Side-chain swaps in a minibinder against a Rubritalea DUF4157 protein

The target was a DUF4157 domain-containing protein from Rubritalea, possibly just one domain of it. Its site was a largely hydrophobic surface formed by the N-terminal helical stretch, a proline-rich loop and nearby helices, with a few polar side chains among them.

Target sequence: MQAWLAHTLSYLSSPIAALWVGHHEVIIRSTGRRLNEKELEHCQKLGIQHAEDIRVKIVARVPSPVPCWLERLCQKFGFPVGSAAGICFRYGIYLDERYSGNPSLLRHELVHTAQYERFGSLKAFLKTYLFECLHFGYSRSPLETEAQESQ

The starting design was a 70-residue, three-helix binder that met the target mainly through helix 1.

Starting binder: MKLSDKSPEEQDAIRFVAGFMAHMLYEVTGGFPDATEEYFAAAIDLLLNDGVTDDNIRRMKERIKRAAAQ

Predicted complex (target, then binder):
């Protein structure tokens, strides 16, 4: 979509997205596993300052920001349809159990933890990420491309 | 300016964003008794017409808070 509309809509939606991310972060941090030594070493390479706070939870289905009844609009605006293999909620990471054995999946999500830290707040990161997804499409978001290239 | 005055592409974008805002809030609250796509579309329309200002953002947050408190 056009930049002015993507900017306006990302600005308006980011506070609610921040509540959603924080909600899941709390859940994962109460029930998830800690990182192992190899995973912590990778966090240092990424420049993550608080890697000890990261928790990973293996689930049958990763929660989606988009409900199934929006699938037609997802395709129109270049958003992925269906369940993701993983999702990052700052220091809480869900991994789909079918894919959790692949170390590159977790490494992808850890890039997003590094991005959250660089932005300094949930809302600041989510505003930028939502803008990129709305304006460029999900796969062409610079923030998403960074995570994909680090696999 | 009303939502019906916007182009079809703009209306779809507003409905898309309003829809996933409603979905996210439903998951957080366990059920948003009066939360609907219509509520979020109206809130977005207010900010598009009256501008993205601190006061208009505050008014939007208060509407969400009141709806969640029911």
């Amino acid at each position: 979509m056009q930049a002015w509309l993507a900017h306006t809509l990302s600005y308006l939606s980011s506070p609610i997205a921040a509540l959603w991310v924080g909600h899941h972060e709390v859940i994962i941090r109460s029930t998830g596993r800690r990182l192992n030594e190899k995973e912590l070493e990778h966090c240092q390479k990424l420049g993550i300052q608080h890697a000890e706070d990261i928790r990973v939870k293996i689930v049958a289905r990763v929660p989606s920001p988009v409900p199934c009844w929006l699938e037609r609009l997802c395709q129109k605006f270049g958003f992925p349809v269906g369940s993701a293999a993983g999702i990052c909620f700052r220091y809480g990471i869900y991994l789909d159990e079918r894919y959790s054995g692949n170390p590159s999946l977790l490494r992808h999500e850890l890039v997003h933890t590094a991005q959250y830290e660089r932005f300094g707040s949930l809302k600041a990161f989510l505003k930028t990420y939502l803008f990129e997804c709305l304006h460029f499409g999900y796969s062409r978001s610079p923030l998403e491309t960074e995570a994909q290239e680090s696999q | 300016m009303k939502l019906s005055d916007k182009s079809p592409e703009e209306q779809d974008a507003i409905r898309f964003v309003a829809g996933f805002m409603a979905h996210m809030l439903y998951e957080v609250t366990g059920g948003f008794p009066d939360a609907t796509e219509e509520y979020f579309a109206a809130a977005i329309d207010l900010l598009l017409n009256d501008g993205v200002t601190d006061d208009n953002i505050r008014r939007m947050k208060e509407r969400i808070k009141r709806a969640a408190a029911q």

All structures were computed, and the verdicts reflect predicted interface quality, with no affinities measured. Each candidate was made from the baseline, the best design up to that point, and compared with it. Swaps always refer to the binder.

The first candidate was E10→D + D12→E + E27→K, all in helix 1. Binder E10 had rested on target W4 and L5; D12 had touched target L73 and F77 and formed a salt bridge with K76; E27 had hydrogen-bonded to target W20 and H24. It ranked far worse, and no reliable complex emerged. Lysine cannot accept hydrogen bonds as glutamate does, a plausible cause, although the two changes in acid length could also have contributed.

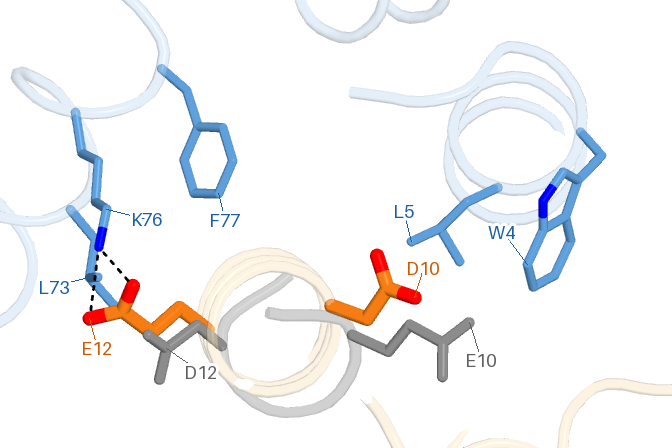
D12→E and E10→D near target W4, L5, L73, K76 and F77, with old side chains gray, new ones orange and target residues blue. Dashes in these pictures mark polar contacts in a single prediction; only those that persist from model to model count as bonds in the text.

Next came H23→L + M24→I + L48→Y. In helix 1, H23 had hydrogen-bonded to the backbone of target S64 and lain along P65, V66 and P67, while M24 had reached target I16, A17, W20 and P65. L48, in helix 2, had touched target T8. This was a poorer predicted binder, with an uncertain placement. Leucine gives up the hydrogen bond and branched isoleucine lacks methionine's flexible reach, so either might have spoiled the fit.

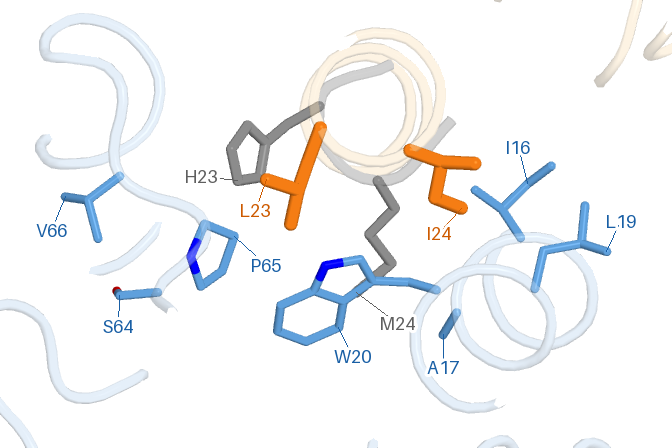
H23→L and M24→I beside target I16, A17, W20, S64, P65 and V66.

G19→I + L47→V altered a helix 1 glycine that had grazed target W69 and L70, and a helix 2 leucine that had leaned on target L12. The modelled interface deteriorated, leaving no dependable pose. Isoleucine may have crowded a close approach, or valine may have been too short to reach the target.

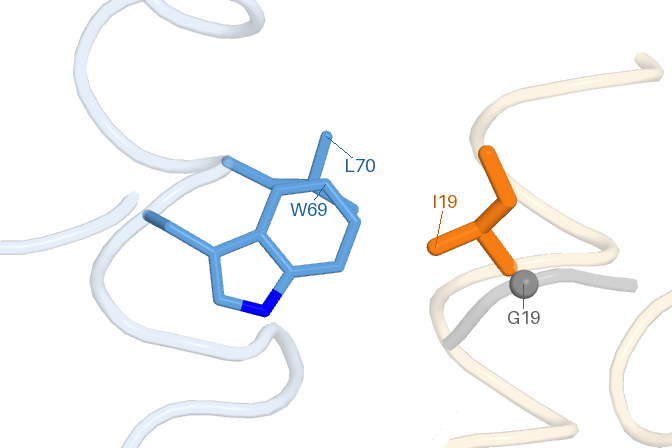
G19→I next to target W69 and L70.

Y39→F removed a hydroxyl from a helix 2 residue that had no consistent contact with the target. The candidate ranked better and became the baseline. F39 also stayed clear of the target, but binder V52 picked up target P15, while binder E10 and L48 lost target L5 and T8, respectively. The benefit was presumably indirect, perhaps through the packing of the binder's own helices.

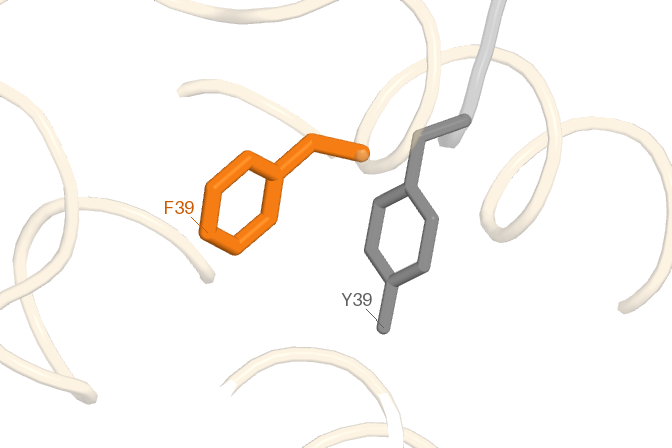
Y39→F with the old binder laid onto the new pose and no target residue close enough to draw.

V17→P + L25→A changed helix 1 where valine had met target L9 and L134 and leucine had met target I16. The pair was predicted to impair binding severely, and the binder could not be placed with confidence. Proline removes a backbone hydrogen bond and probably distorted the main binding helix, while alanine offered less hydrophobic surface.

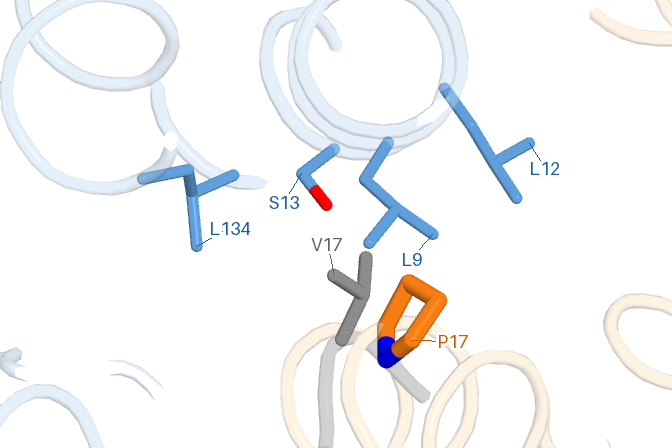
V17→P among target L9, L12, S13 and L134.

In D12→I + L47→M, the outgoing aspartate had paired with target K76 and touched L73 and F77, and the leucine had contacted target L12. The result was a much poorer predicted binder without a trustworthy pose. Isoleucine cannot form the salt bridge, which may have mattered, but its effect was not separated from that of methionine.

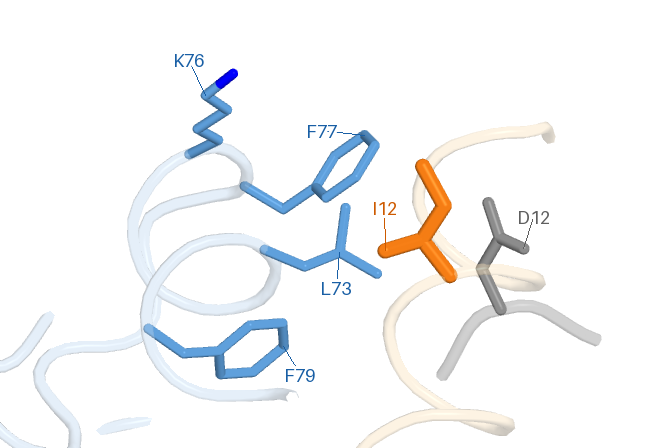
D12→I facing target L73, K76, F77 and F79.

E9→D + K61→V shortened a helix 1 acid that had formed a salt bridge with target K76 and replaced a helix 3 lysine that had only brushed target L19. The modelled interface improved, and both swaps were kept. D9 preserved the bridge, V61 made no lasting target contact, and binder D12 now also lay against target K76. A shorter acid may have held that lysine more snugly, though neither swap was tried alone.

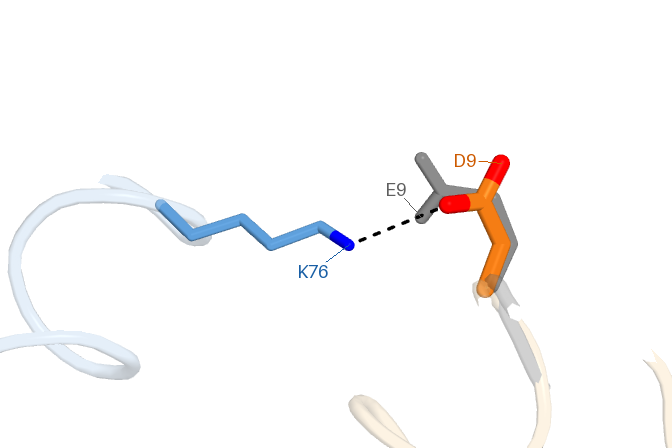
E9→D beside target K76.

The following candidate was M21→S + R58→E. M21, in helix 1, had lain against target S13 and I16; R58, in helix 3, had not engaged the target. This was a better predicted binder and took over as the baseline. S21 hydrogen-bonded to target S13, while E58 remained out of contact. Binder F39 gained target I16 and binder V52 shifted from target P15 to Y11; binder L25 lost target I16, and binder D12 lost a salt bridge to target R72. A small hydroxyl plausibly suited the target serine, although the charge reversal at 58 may have shared the credit.

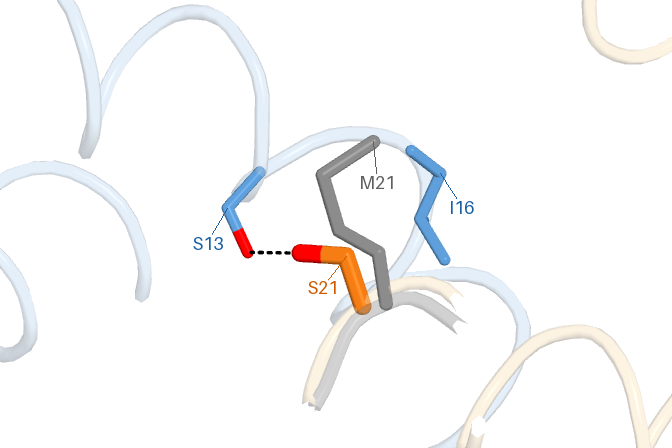
M21→S near target S13 and I16.

H23→Q was then tried alone, at a histidine that in this baseline touched target P65 and P67. The ranking was essentially unchanged, and the baseline stayed. Glutamine touched the same prolines, and binder F20 moved from target V66 to P65. The imidazole ring was apparently dispensable here.

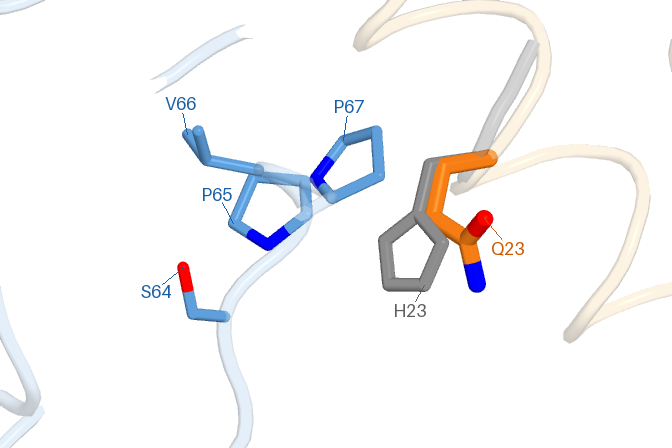
H23→Q along target S64, P65, V66 and P67.

F20→T + E27→D shrank two helix 1 residues. F20 had contacted target V66 and L130, and E27 had hydrogen-bonded to target W20 and H24. The modelled interface deteriorated sharply. D27 kept those hydrogen bonds, but T20 touched only target P65 and V66. Binder A13 lost target L5, binder F16 lost target L134, and the bond from binder S21 to target S13 disappeared, though binder L46 gained target L12. Loss of the large ring seemed the likelier cause, without being isolated.

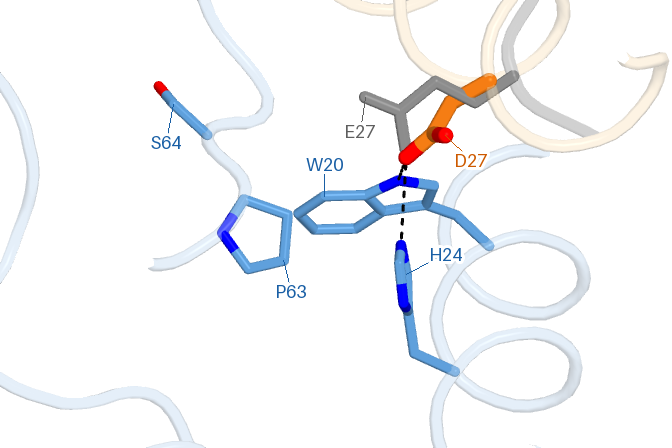
E27→D near target W20, H24, P63 and S64.

E10→D + I14→R involved a glutamate that had rested on target W4 and L5 and an isoleucine, one helical turn along, that had skimmed target L9. It ranked far worse, with no credible pose. Aspartate offers less carbon chain to cover a tryptophan, and arginine would bring charge near a leucine; either could have been responsible.

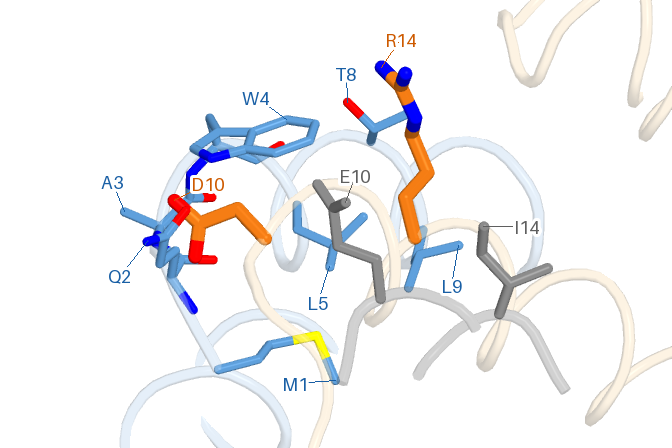
E10→D and I14→R near target M1, W4, L5, T8 and L9, with the variant laid onto the earlier design's pose.

F39→K + L47→R put positive charges into helix 2, where F39 had touched target I16 and L47 had touched target L9 and L12. Predicted binding was greatly impaired. Neither new residue held a target contact, and binder V52 and V61 lost target L12 and I16, respectively, although binder D12 regained its bridge to target R72. The charges were probably poor partners for this aliphatic face and may also have disturbed the binder's core.

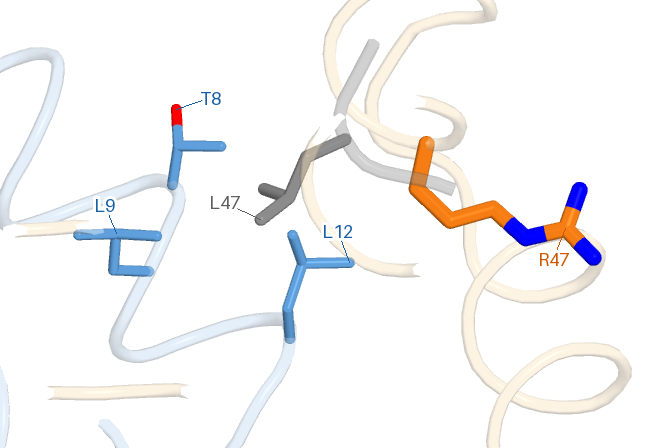
L47→R near target T8, L9 and L12.

D12→W + F16→Y enlarged two helix 1 residues. D12 had bridged to target K76 beside L73 and F77, and F16 had sat among target L70, L73, C74, F77, F79 and L134. The candidate was a far poorer predicted binder and had no well-defined placement. Tyrosine would push a hydroxyl into a nonpolar pocket, while tryptophan traded a salt bridge for bulk, and both were plausible liabilities.

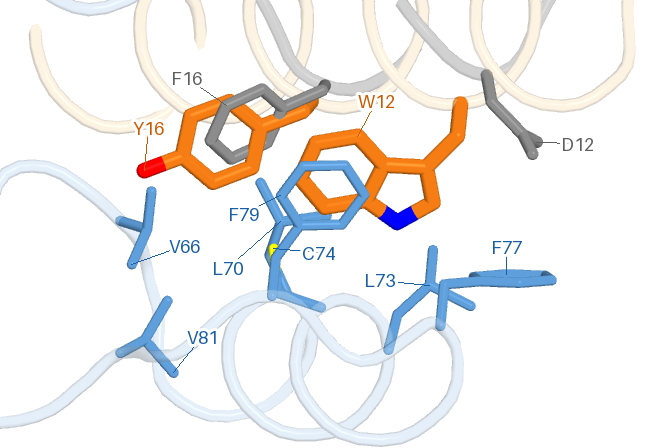
F16→Y and D12→W among target L70, L73, C74, F77 and F79.

K6→F changed a loop residue that had stayed off the target. It ranked much worse. F6 stayed off it too. Binder F40 and A43 gained target L12 and binder V61 gained target P15, while binder F39, L47 and V52 lost target I16, L9 and L12, respectively. These distant shifts did not explain the size of the drop.

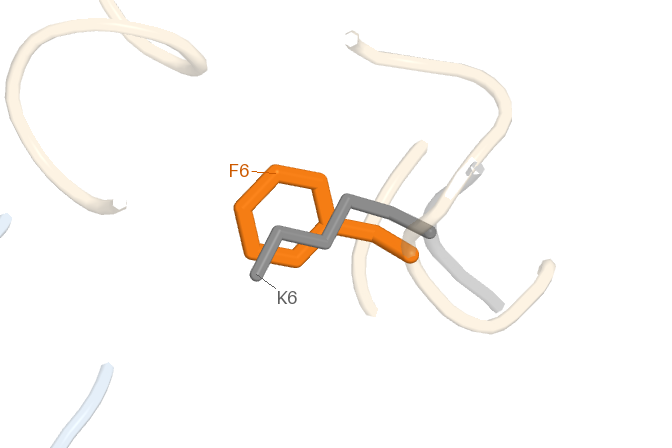
K6→F, with no target residue close enough to draw.

D12→N + L46→F + V61→L touched all three helices. D12 had formed its bridge with target K76, L46 had lightly contacted target L12, and V61 by now rested on target I16. The modelled interface deteriorated greatly, and the pose became unreliable. Asparagine keeps aspartate's size without its charge, again suggesting a role for the salt bridge, but the two larger hydrophobic residues could equally have crowded the fold.

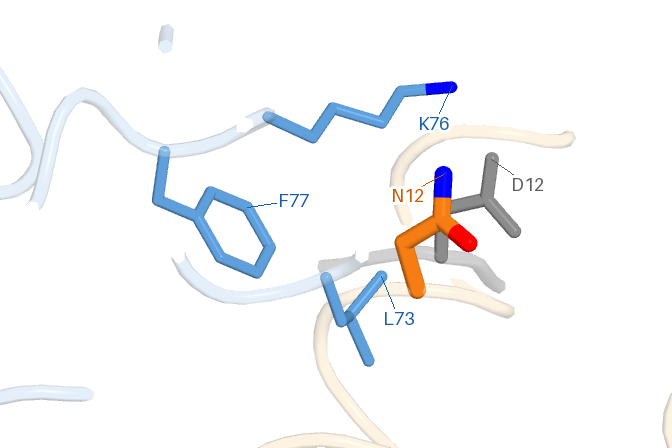
D12→N beside target L73, K76 and F77.

V61→F, on its own, enlarged the helix 3 valine that lay against target I16. This was predicted to impair binding. F61 reached target P15 as well as I16, so wider contact brought no benefit; the ring may have been too bulky for the helices to settle as before.

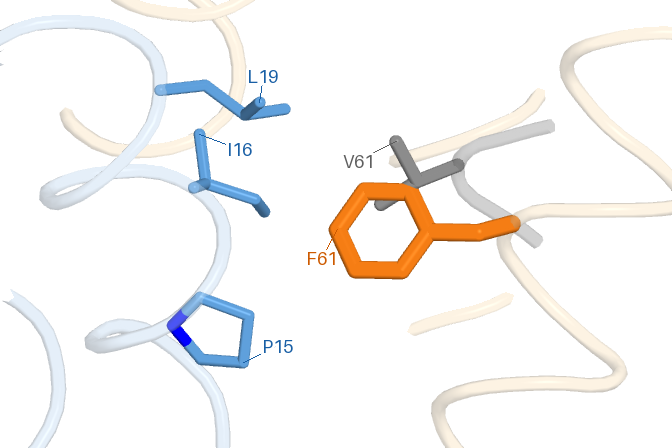
V61→F near target P15, I16 and L19.

H23→Q + L46→I + A67→K combined swaps at the histidine against target P65 and P67, the leucine at the fringe of target L12, and a helix 3 alanine away from the interface. The candidate ranked better, and all three were carried into the baseline. Their own contacts hardly changed. Binder D54 gained target Y11 and binder F20 gained target P65, while binder V52 lost target L12. Since H23→Q alone had been neutral, the gain probably involved one or both of the other swaps, perhaps through a subtle adjustment of the helices.

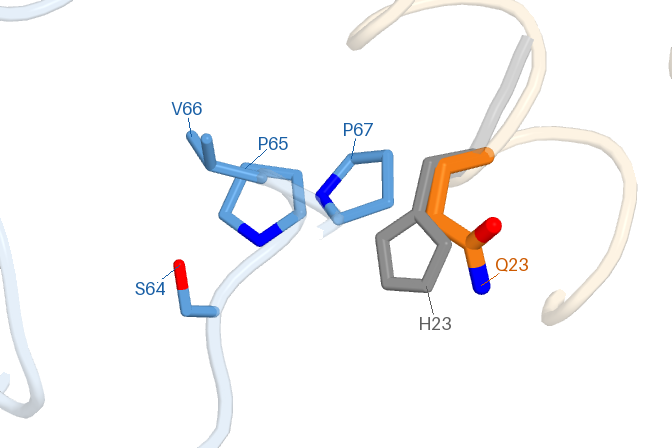
H23→Q alongside target S64, P65, V66 and P67.

E27→R reversed the charge of the helix 1 residue that had lain against target W20 and hydrogen-bonded to it and to H24. It was a much poorer predicted binder, with no convincing complex. This single swap suggested that the position needed a hydrogen-bond acceptor, consistent with aspartate retaining the bonds earlier and with the poor showing of the candidate carrying lysine.

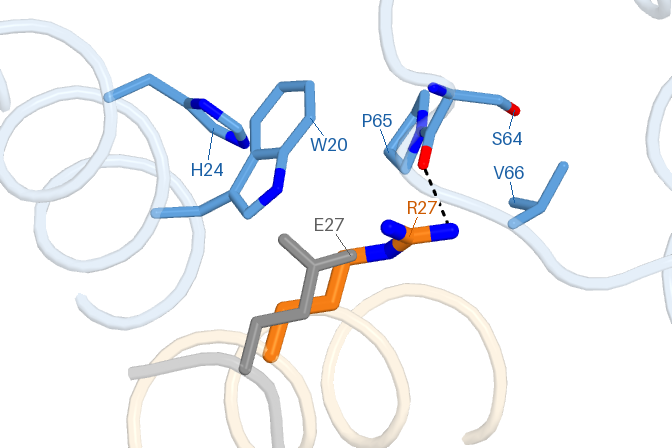
E27→R near target W20, H24, S64, P65 and V66.

E10→M + F20→R replaced the glutamate against target W4 and the phenylalanine against target P65 and L130. The pair ranked far worse and gave no secure pose. As with threonine, losing the ring at 20 may have cost hydrophobic packing, here with a charge added, though methionine's part was unresolved.

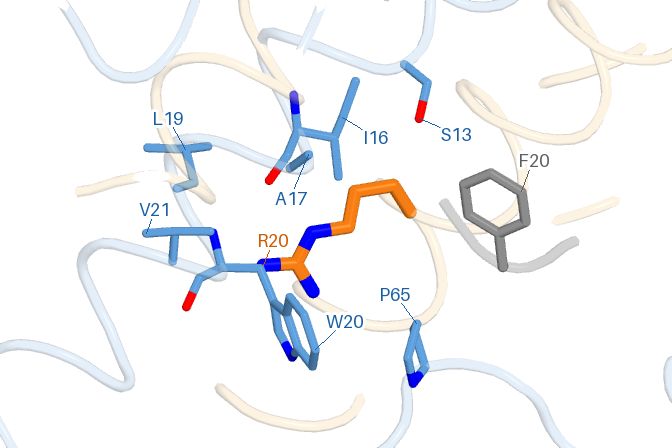
F20→R near target I16, A17, W20 and P65, with the variant laid onto the earlier design's pose.

The best design overall carried E9→D + M21→S + H23→Q + Y39→F + L46→I + R58→E + K61→V + A67→K. It ranked far better than the start, and its interface was predicted with confidence.

Final binder: MKLSDKSPDEQDAIRFVAGFSAQMLYEVTGGFPDATEEFFAAAIDILLNDGVTDDNIERMVERIKRKAAQ

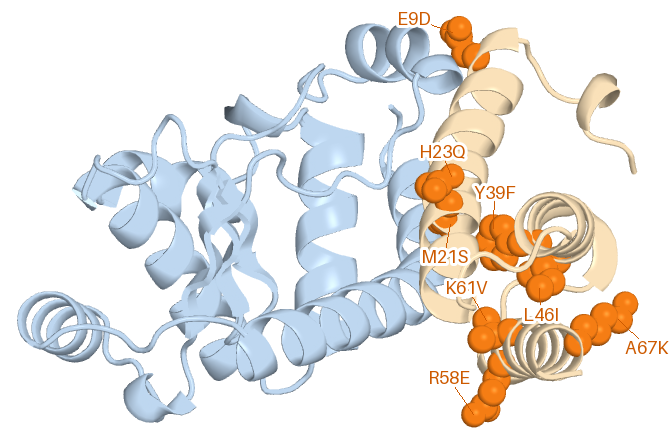
The final complex, with the target pale blue, the binder pale orange and side chains that differ from the start as orange spheres.

The predictions favored an unbroken helix 1 with a hydrophobic middle: binder F16 in the pocket around target L73, F77 and F79, V17 against target L9 and L134, F20 against target P65 and L130, and M24 against target I16 and W20. Polar partners accompanied it, with aspartates at binder 9 and 12 for target K76, serine at 21 for target S13, and glutamate at 27 for target W20 and H24. Binder E10 covered target W4, and position 23 accepted histidine or glutamine. On the other helices, the favored design placed nonpolar F39, L47, I57 and V61 along target L9 to I16, with binder D54 hydrogen-bonded to target Y11.

The clearest single-swap warnings were arginine at binder 27 and phenylalanine at 6 or 61. Evidence from combined swaps also argued, less firmly, against proline within helix 1, positive charges at 20, 39 or 47, and replacing E10, D12 or F16.